# Questions at a Charged Edge: Fitting an Antibody to a TUDOR Domain Protein

What does this site ask of a binder? The target is the hypervirulence associated protein TUDOR domain-containing protein from Bacteroidota, or perhaps one domain of it. The binder is an antibody Fv, a VH paired with a VL.

Target sequence: MIRQGSKVRWQWASGTASGKVIESWDHTVSKTIKGSQITRRGEPGNKALLIRQEDGDEVLKLESEVEKV

Starting binder, VH and VL: VH: EVQLLESGGGVVQPGGSLRLSCAASGFTISSYAMNWVRQAPGRGLEWVSAISVVRGSTYYADSVKGRFTISRDNSKNTLYLQMNSLRAEDTAVYYCAKDPYFGGILIIGKAESYWGQGTLVTVSS VL: DIVMTQSPLSLPVTPGEPASISCRSSQSFVKSGDVDLIDWYLQKPGQSPQLLIYLVSNRASGVPDRFSGSGSGTDFTLKISRVEAEDVGVYYCMQDRQYPFTFGQGTRLEIK

Folding the sequences together gives this model.
Amino acid sequence: MIRQGSKVRWQWASGTASGKVIESWDHTVSKTIKGSQITRRGEPGNKALLIRQEDGDEVLKLESEVEKV
Amino acid sequence: EVQLLESGGGVVQPGGSLRLSCAASGFTISSYAMNWVRQAPGRGLEWVSAISVVRGSTYYADSVKGRFTISRDNSKNTLYLQMNSLRAEDTAVYYCAKDPYFGGILIIGKAESYWGQGTLVTVSS
Amino acid sequence: DIVMTQSPLSLPVTPGEPASISCRSSQSFVKSGDVDLIDWYLQKPGQSPQLLIYLVSNRASGVPDRFSGSGSGTDFTLKISRVEAEDVGVYYCMQDRQYPFTFGQGTRLEIK
């Protein structure tokens, strides 16, 4: 189960990226991240996740886009 | 070209049943959430039901919960609405609509929402 | 359920003049840093609804730039800078943040 504090990874370019889940939602979320509008349709079985990487950058992903580490 | 074609509407007595179909072309229905929306004659739009892309979870307006069932057949690329225990207030044009989110992801500048032409359901004595 | 309330419900306009339609939600969608989830649809006479604006202010493909959307919190506005004859129809605001999705009552735009 992915929840706040979980470590997750996902495909990025030709490799992988990883980070820590800092917040989740079971509904649609749209956020401005680094000047871009990022939108994910979260729902109870596929939550939207705000993930912080080690460098402090944040990304918004669905549970279906990531793997728990 | 995306197209959605509803069928199965008609006249039915209160307490009766109908199954609506929505044949999709130009996209794969399993990649998008799909919705039913209805419009009573001379009235506004009312969301009825959705089936999600992930796990196929189903959602219903309170006015139809327990009576209507949304489903899809991916091999026929077709969405369905089974309507049971029909009431006069269910009289409406029923539209199927494709969610603009591919797999739950929205891309700014590429959001497209497609609706079918609608099929009329009339529930009267 | 999130209630969406439109005003006016009937909007007669002289061609070439601006038009403005208001939509108010019963709940705020916004936390700090969030973007509101309000869409606008047009249903022309005898047609199915079509998307005009999504996420408050983004025009859908093929929508002329005379249409614009704005707002935040609970108050949202659709503006048409110069109404044309083909703009006749019923305009709906809609929230698709959470189930059940809900529409405003509609605003019928007519040419005087």

Residues are numbered sequentially along each chain. The structures are computed, and so is every change in binding described here; none of it has been measured.

The site is polar and crowded with charge. Target strands carry K31, R40 and R41, with T28, S30, Q37 and T39 among them. Acidic D26 and E43 lie in loops beside H27, P44 and N46, and E65 sits in a helix. There is little grease to bury, so a binder has to pair charges, satisfy hydrogen bonds and use the modest surfaces of the threonines and the flat faces of the arginines.

In the starting model, VH D99 and VL D96 both form salt bridges with target R41, and VL D34 forms one with K31. VH S52 and Y59 hydrogen-bond to E43. VH Y101 and L106 lie against the threonines, while VL V35 and R97 pair backbone to backbone with S30 and T28. Each variant below changes the working design, meaning the best one so far.

## 1. VL Q98R

How does the Q98R substitution, in CDR-L3, alter the interaction between the binder and the target?

The interaction is predicted to be enhanced, and Q98R joins the working design. Q98 sits near target H27 without engaging it much. R98 lies against H27 and forms a salt bridge with D26. The likely reason is charge: a positive side chain suits an acidic neighbor in a way that neutral glutamine cannot.

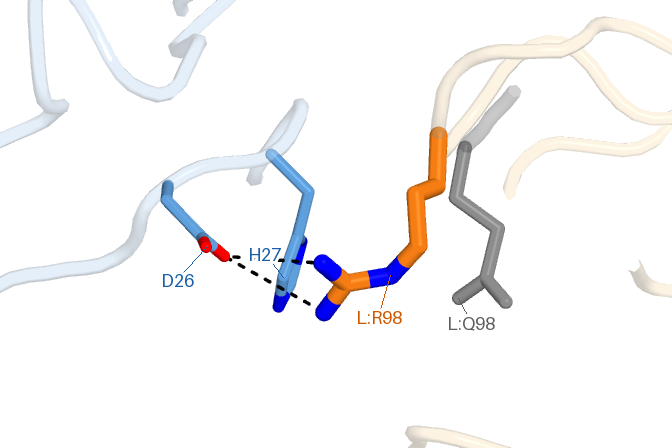
VL Q98R near target D26 and H27, with the old side chain in gray, the new one in orange and the target's residues in blue. Each close-up shows one of several predicted models, with close polar atoms joined by dashes; a bond that most other predictions lack is treated as absent in the text.

## 2. VH L106F

Which better describes the L106F variant, an edit in CDR-H3: a stronger binder than the working design, or a weaker one?

A weaker one, by prediction, so L106 stays. Both side chains rest on target T39, and the backbone pairing with T39 survives. The differences lie elsewhere: VH V54 loses its contact with N46, VH Y101 with T28, and VL R97 with H27, while VL R98 gains a hydrogen bond to H27. Perhaps the larger aromatic ring fits less easily here and disturbs its neighbors.

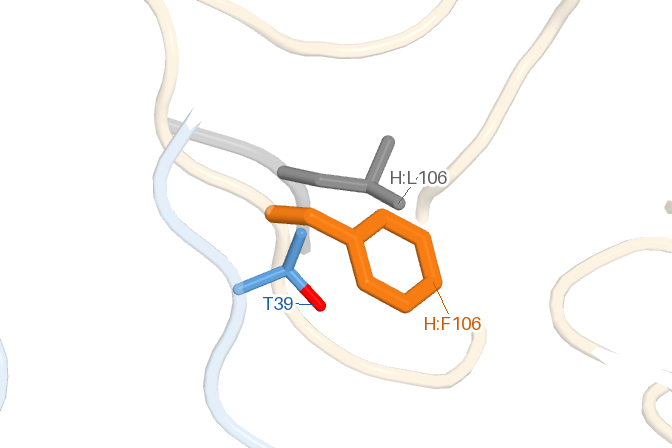
VH L106F beside target T39.

## 3. VH V54I with VL L37V and R97Y

What would you expect if V54I in CDR-H2, L37V in CDR-L1 and R97Y in CDR-L3 were applied together and then tested against the target?

Expect stronger binding, probably; all three edits are carried forward. At 97, arginine lies on target H27 and pairs with T28 through its backbone. Tyrosine keeps the packing and the backbone pairing and adds a hydrogen bond to H27, though one further backbone hydrogen bond to T28 disappears. V37 covers T28 as L37 did. I54 still touches S64 but no longer N46. Nearby, VL D34 now also packs against K31, while VH D99 gives up its packing on R41. An aromatic, hydrogen-bonding side chain plausibly suits H27, but the three edits arrive together and none can claim the gain.

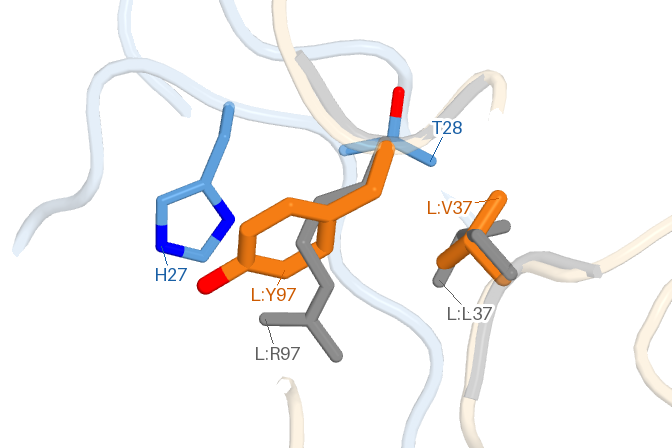
VL R97Y and L37V near target H27 and T28.

## 4. VL N58L with F101A

How do the N58L substitution, in CDR-L2, and the F101A substitution, in CDR-L3, alter the interaction between the binder and the target?

The interaction is predicted to be diminished, and both edits are dropped. F101 packs on target R41; A101 reaches nothing steadily. Position 58 stays only loosely near Q37 with either residue. Packing also vanishes between VH Y59 and P44, VL V35 and S30, and VL D96 and R41. Losing an aromatic surface beside R41 is a reasonable suspect, though the pair doesn't separate its effect from that of N58L.

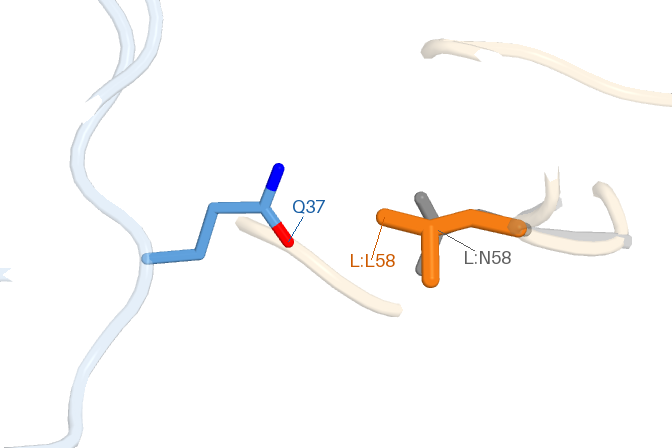
VL N58L near target Q37.

## 5. VH L106K with VL V35I

Which better describes the variant with L106K in CDR-H3 and V35I in CDR-L1: a stronger binder than the working design, or a weaker one?

A much weaker one, according to the model, so the working design is unchanged. L106 packs on target T39, whereas K106 makes only marginal contact with Q37 and T39. I35 keeps everything V35 has: backbone pairing with S30 and packing on S30 and Q37. Elsewhere, VH Y101 loses T28, VH I108 loses Q37 and VL L55 loses T39, against one new contact from VH R55 to N46. A charged lysine probably makes a poor replacement for a greasy side chain on T39, but V35I may share the blame.

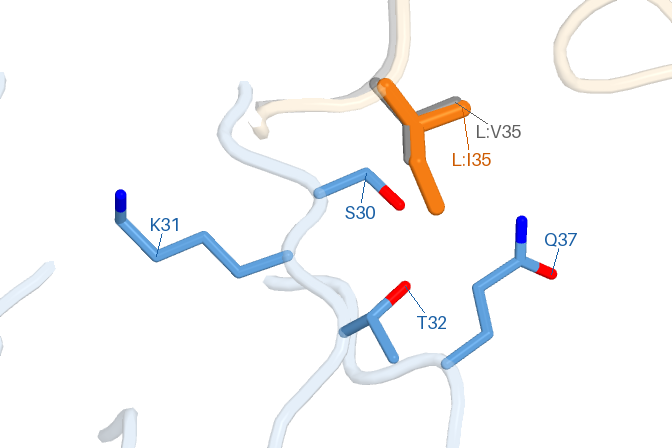
VL V35I near target S30, K31, T32 and Q37.

## 6. VL V35I with Y97S

What would you expect if V35I, in CDR-L1, and Y97S, in CDR-L3, were applied to the binder and then tested against the target?

Expect far weaker binding, likely; neither edit is kept. I35 again reproduces the listed contacts of V35. S97 retains the hydrogen bond to target H27 and the backbone pairing with T28, and its side chain adds a hydrogen bond to T28's backbone, but the packing on H27 is gone. VL D96 also loses a backbone hydrogen bond to T28 and its packing on R41. VH D99 regains packing on R41, and VL R98 gains a hydrogen bond to H27. Serine's small size may explain the bare H27, yet the two edits cannot be told apart.

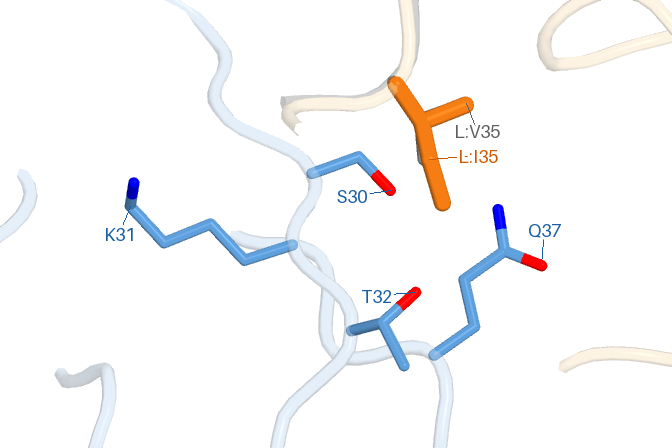
VL V35I, here alongside Y97S, near target S30, K31, T32 and Q37.

## 7. VH Y59N

How does the Y59N substitution, in CDR-H2, alter the interaction between the binder and the target?

The interaction is predicted to be diminished, and Y59 stays. The tyrosine hydrogen-bonds to target E43 and packs on E43 and P44. N59 holds no steady contact at all. Asparagine is polar too, but it is shorter and lacks the ring, which probably leaves it unable to replace either role. As the only edit, Y59N carries the whole predicted loss.

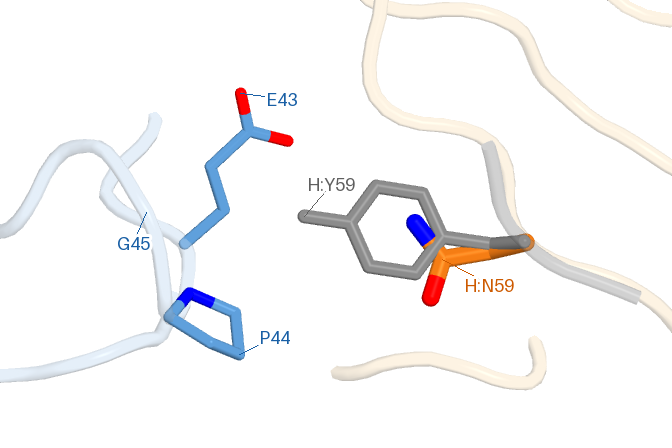
VH Y59N near target E43, P44 and G45.

## 8. VH G104N with I108P

Which better describes the variant with G104N and I108P, both in CDR-H3: a stronger binder than the working design, or a weaker one?

A stronger one, by prediction, and both edits are adopted. G104 offers only backbone pairing with target R41. N104 keeps that, and its side chain adds a hydrogen bond to R41's backbone, packing on R41 and a hydrogen bond to E43. P108 gives up I108's packing on Q37, and VH Y59 loses its packing on P44, while VL Y97 regains a backbone hydrogen bond to T28. The new polar side chain offers the likelier explanation, though the proline could also contribute.

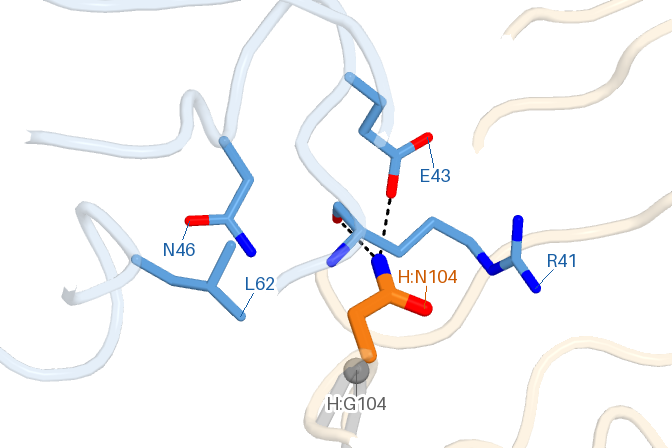
VH G104N near target R41, E43, N46 and L62.

## 9. VH Y101I and G103D with VL Y97R

What would you expect if Y101I and G103D, both in CDR-H3, and Y97R, in CDR-L3, were applied together and then tested against the target?

Expect far weaker binding, likely; all three are discarded. Y101 spreads over target T28, T39 and R41, but I101 keeps only T39. R97 holds the same listed contacts with H27 and T28 as Y97. D103 has no steady contact, and G103 had scarcely any, near L62. VH N104 loses its backbone pairing, side-chain hydrogen bond and packing at R41, while VH F102 picks up R41 and VH R55 picks up N46. The smaller, non-aromatic isoleucine may account for part of the loss, but three edits share it.

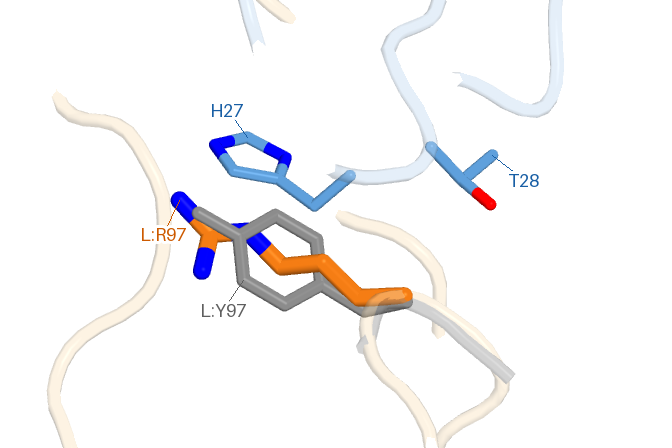
VL Y97R near target H27 and T28.

## 10. VH L106N with VL V35F

How do the L106N substitution, in CDR-H3, and the V35F substitution, in CDR-L1, alter the interaction between the binder and the target?

The interaction is predicted to be greatly diminished, and the working design stands. L106 packs on target T39 and pairs with its backbone; N106 has neither contact and touches I38 instead. F35 keeps the backbone pairing and packing at S30 and adds Q37. The whole binder also shifts in the model: VH Y101 leaves T28, and VH N104 loses both hydrogen bonds to R41, though VH R55 and VL L55 gain some packing. Polar asparagine seems a poor substitute for leucine at T39, but bulky F35 could equally have caused the shift.

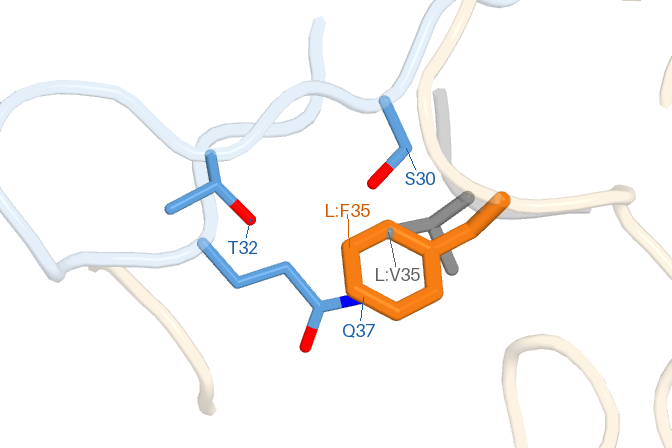
VL V35F near target S30, T32 and Q37.

## 11. VL D96H

Which better describes the D96H variant, an edit in CDR-L3: a stronger binder than the working design, or a weaker one?

A much weaker one, the model suggests, so D96 remains. D96 forms a salt bridge with target R41, packs on it, and makes backbone hydrogen bonds to R41 and T28. H96 keeps only the one to T28; new packing of VL V35 on Q37 does not make up for the rest. The inference is simple: histidine lacks the negative charge that R41 calls for. This is a single edit, so the loss belongs to it.

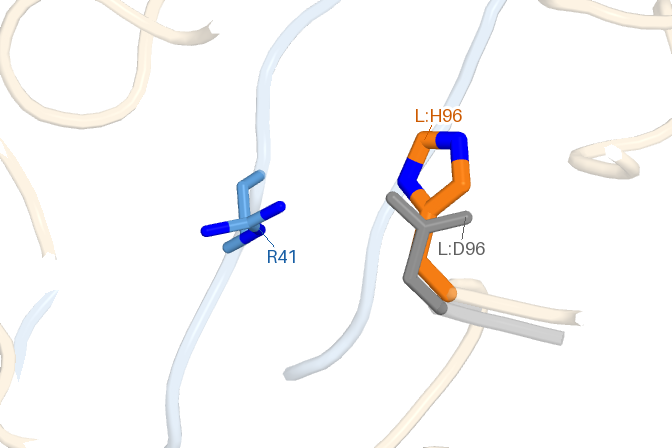
VL D96H near target R41.

## 12. VH F102Y

What would you expect if F102Y, in CDR-H3, were applied to the binder and then tested against the target?

Expect roughly unchanged binding; the edit is not carried forward. Neither F102 nor Y102 has a steady contact with the target. The side chains are similar aromatics differing by one hydroxyl, and with no partner nearby, that hydroxyl probably has little to act on.

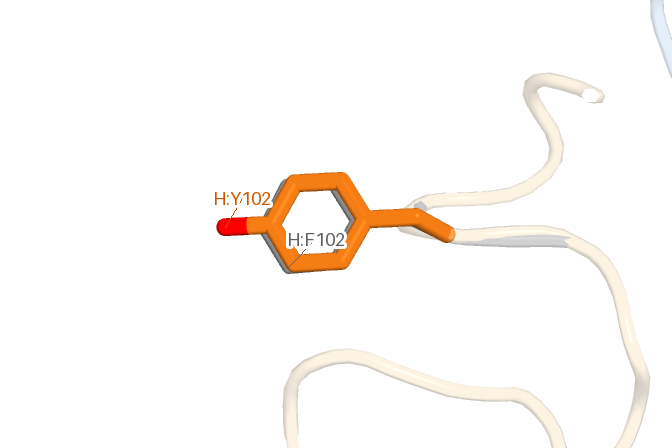
VH F102Y, with no target residue close enough to be drawn.

## 13. VH G103L with VL A60L

How do the G103L substitution, in CDR-H3, and the A60L substitution, in CDR-L2, alter the interaction between the binder and the target?

The interaction is predicted to be enhanced, and both edits enter the working design. The contacts do not show why. Position 103 stays on the fringe of target L62 whether glycine or leucine, and position 60 touches nothing steadily before or after. The gain belongs to the pair, unexplained.

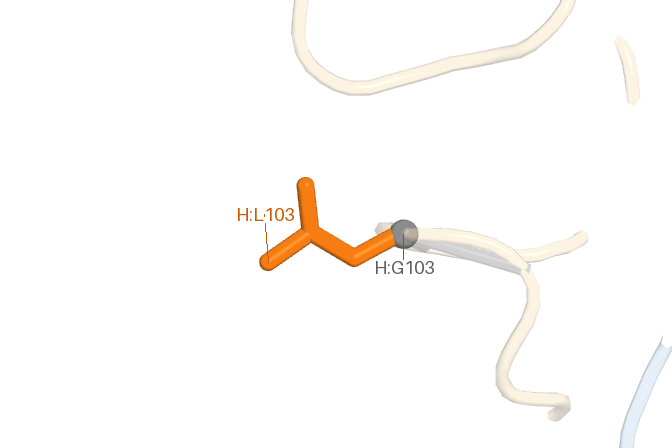
VH G103L, with no target residue close enough to be drawn.

## 14. VH I105V

Which better describes the I105V variant, an edit in CDR-H3: a stronger binder than the working design, or a weaker one?

Neither; it is predicted to bind about equally well, and I105 is retained. I105 packs on target R40 and E65, while V105 keeps R40 and loses E65. Valine is only slightly smaller and just as greasy, which may be why so little changes.

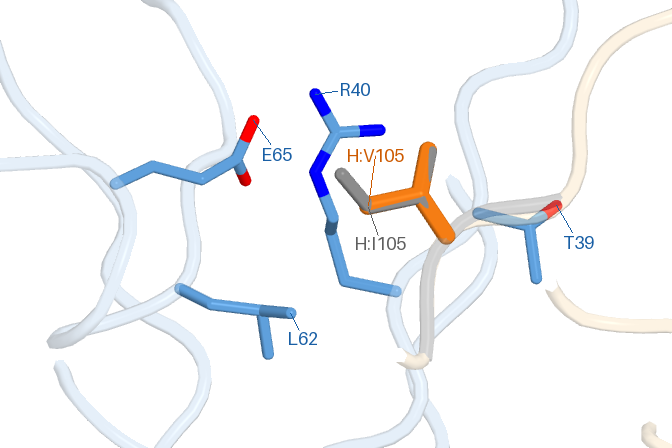
VH I105V near target T39, R40, L62 and E65.

## 15. VH L103G with VL V37L

What would you expect if L103G, in CDR-H3, and V37L, in CDR-L1, were applied together and then tested against the target?

Expect far weaker binding, likely; both edits are rejected. Each restores the starting residue at its position. Yet the listed contacts barely differ: 103 remains at the edge of target L62, and 37 still packs on T28. The contacts leave the large loss unexplained, and the pair does not show which edit matters more.

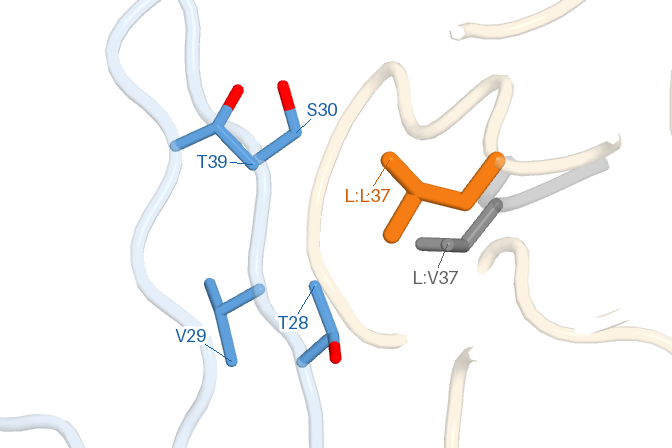
VL V37L near target T28, V29, S30 and T39.

## Which design stands at the end?

The overall best is the working design left by variant 13. It carries V54I, G103L, G104N and I108P in VH, and L37V, A60L, R97Y and Q98R in VL. It is predicted to bind far better than the starting design, through an interface modelled with confidence.

Final binder, VH and VL: VH: EVQLLESGGGVVQPGGSLRLSCAASGFTISSYAMNWVRQAPGRGLEWVSAISVIRGSTYYADSVKGRFTISRDNSKNTLYLQMNSLRAEDTAVYYCAKDPYFLNILIPGKAESYWGQGTLVTVSS VL: DIVMTQSPLSLPVTPGEPASISCRSSQSFVKSGDVDVIDWYLQKPGQSPQLLIYLVSNRLSGVPDRFSGSGSGTDFTLKISRVEAEDVGVYYCMQDYRYPFTFGQGTRLEIK

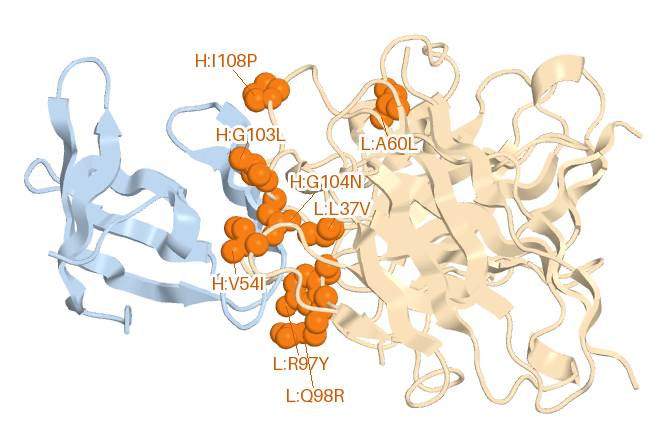
The whole final complex, with the target in pale blue, the binder in pale orange and the side chains that differ from the start as orange spheres.

## What does this target want from a binder?

First, the predictions favor matched charge. VL 96 wants an acid for target R41, and histidine there is costly on its own. VL 98 favors arginine, facing D26. VL D34 at K31 and VH D99 at R41 follow the same logic, though neither is tested.

Next, they favor side chains that both pack and hydrogen-bond. VH Y59 serves E43, and asparagine fails to replace it. VL Y97 suits H27 in the modelled contacts, but its rivals, arginine and serine, are always judged in company. VH N104, adopted with P108, plausibly helps by reaching R41 and E43. Aromatic VH Y101 and VL F101 also look worth keeping, with the same caution.

At T39, VH 106 favors leucine. Phenylalanine alone weakens the prediction, and lysine and asparagine each appear in much weaker pairs. VL V35 is best left alone: isoleucine twice and phenylalanine once accompany large losses, though never by themselves.

Some positions are forgiving: VH 102 accepts phenylalanine or tyrosine, and VH 105 isoleucine or valine. Others keep their reasons hidden. Leucines at VH 103 and VL 60 help as a pair, and undoing VH 103 together with VL 37 hurts badly, without a contact to explain it. The things to avoid, then, are lost charge partners at R41, shortened side chains at E43, and polar or oversized replacements at T39.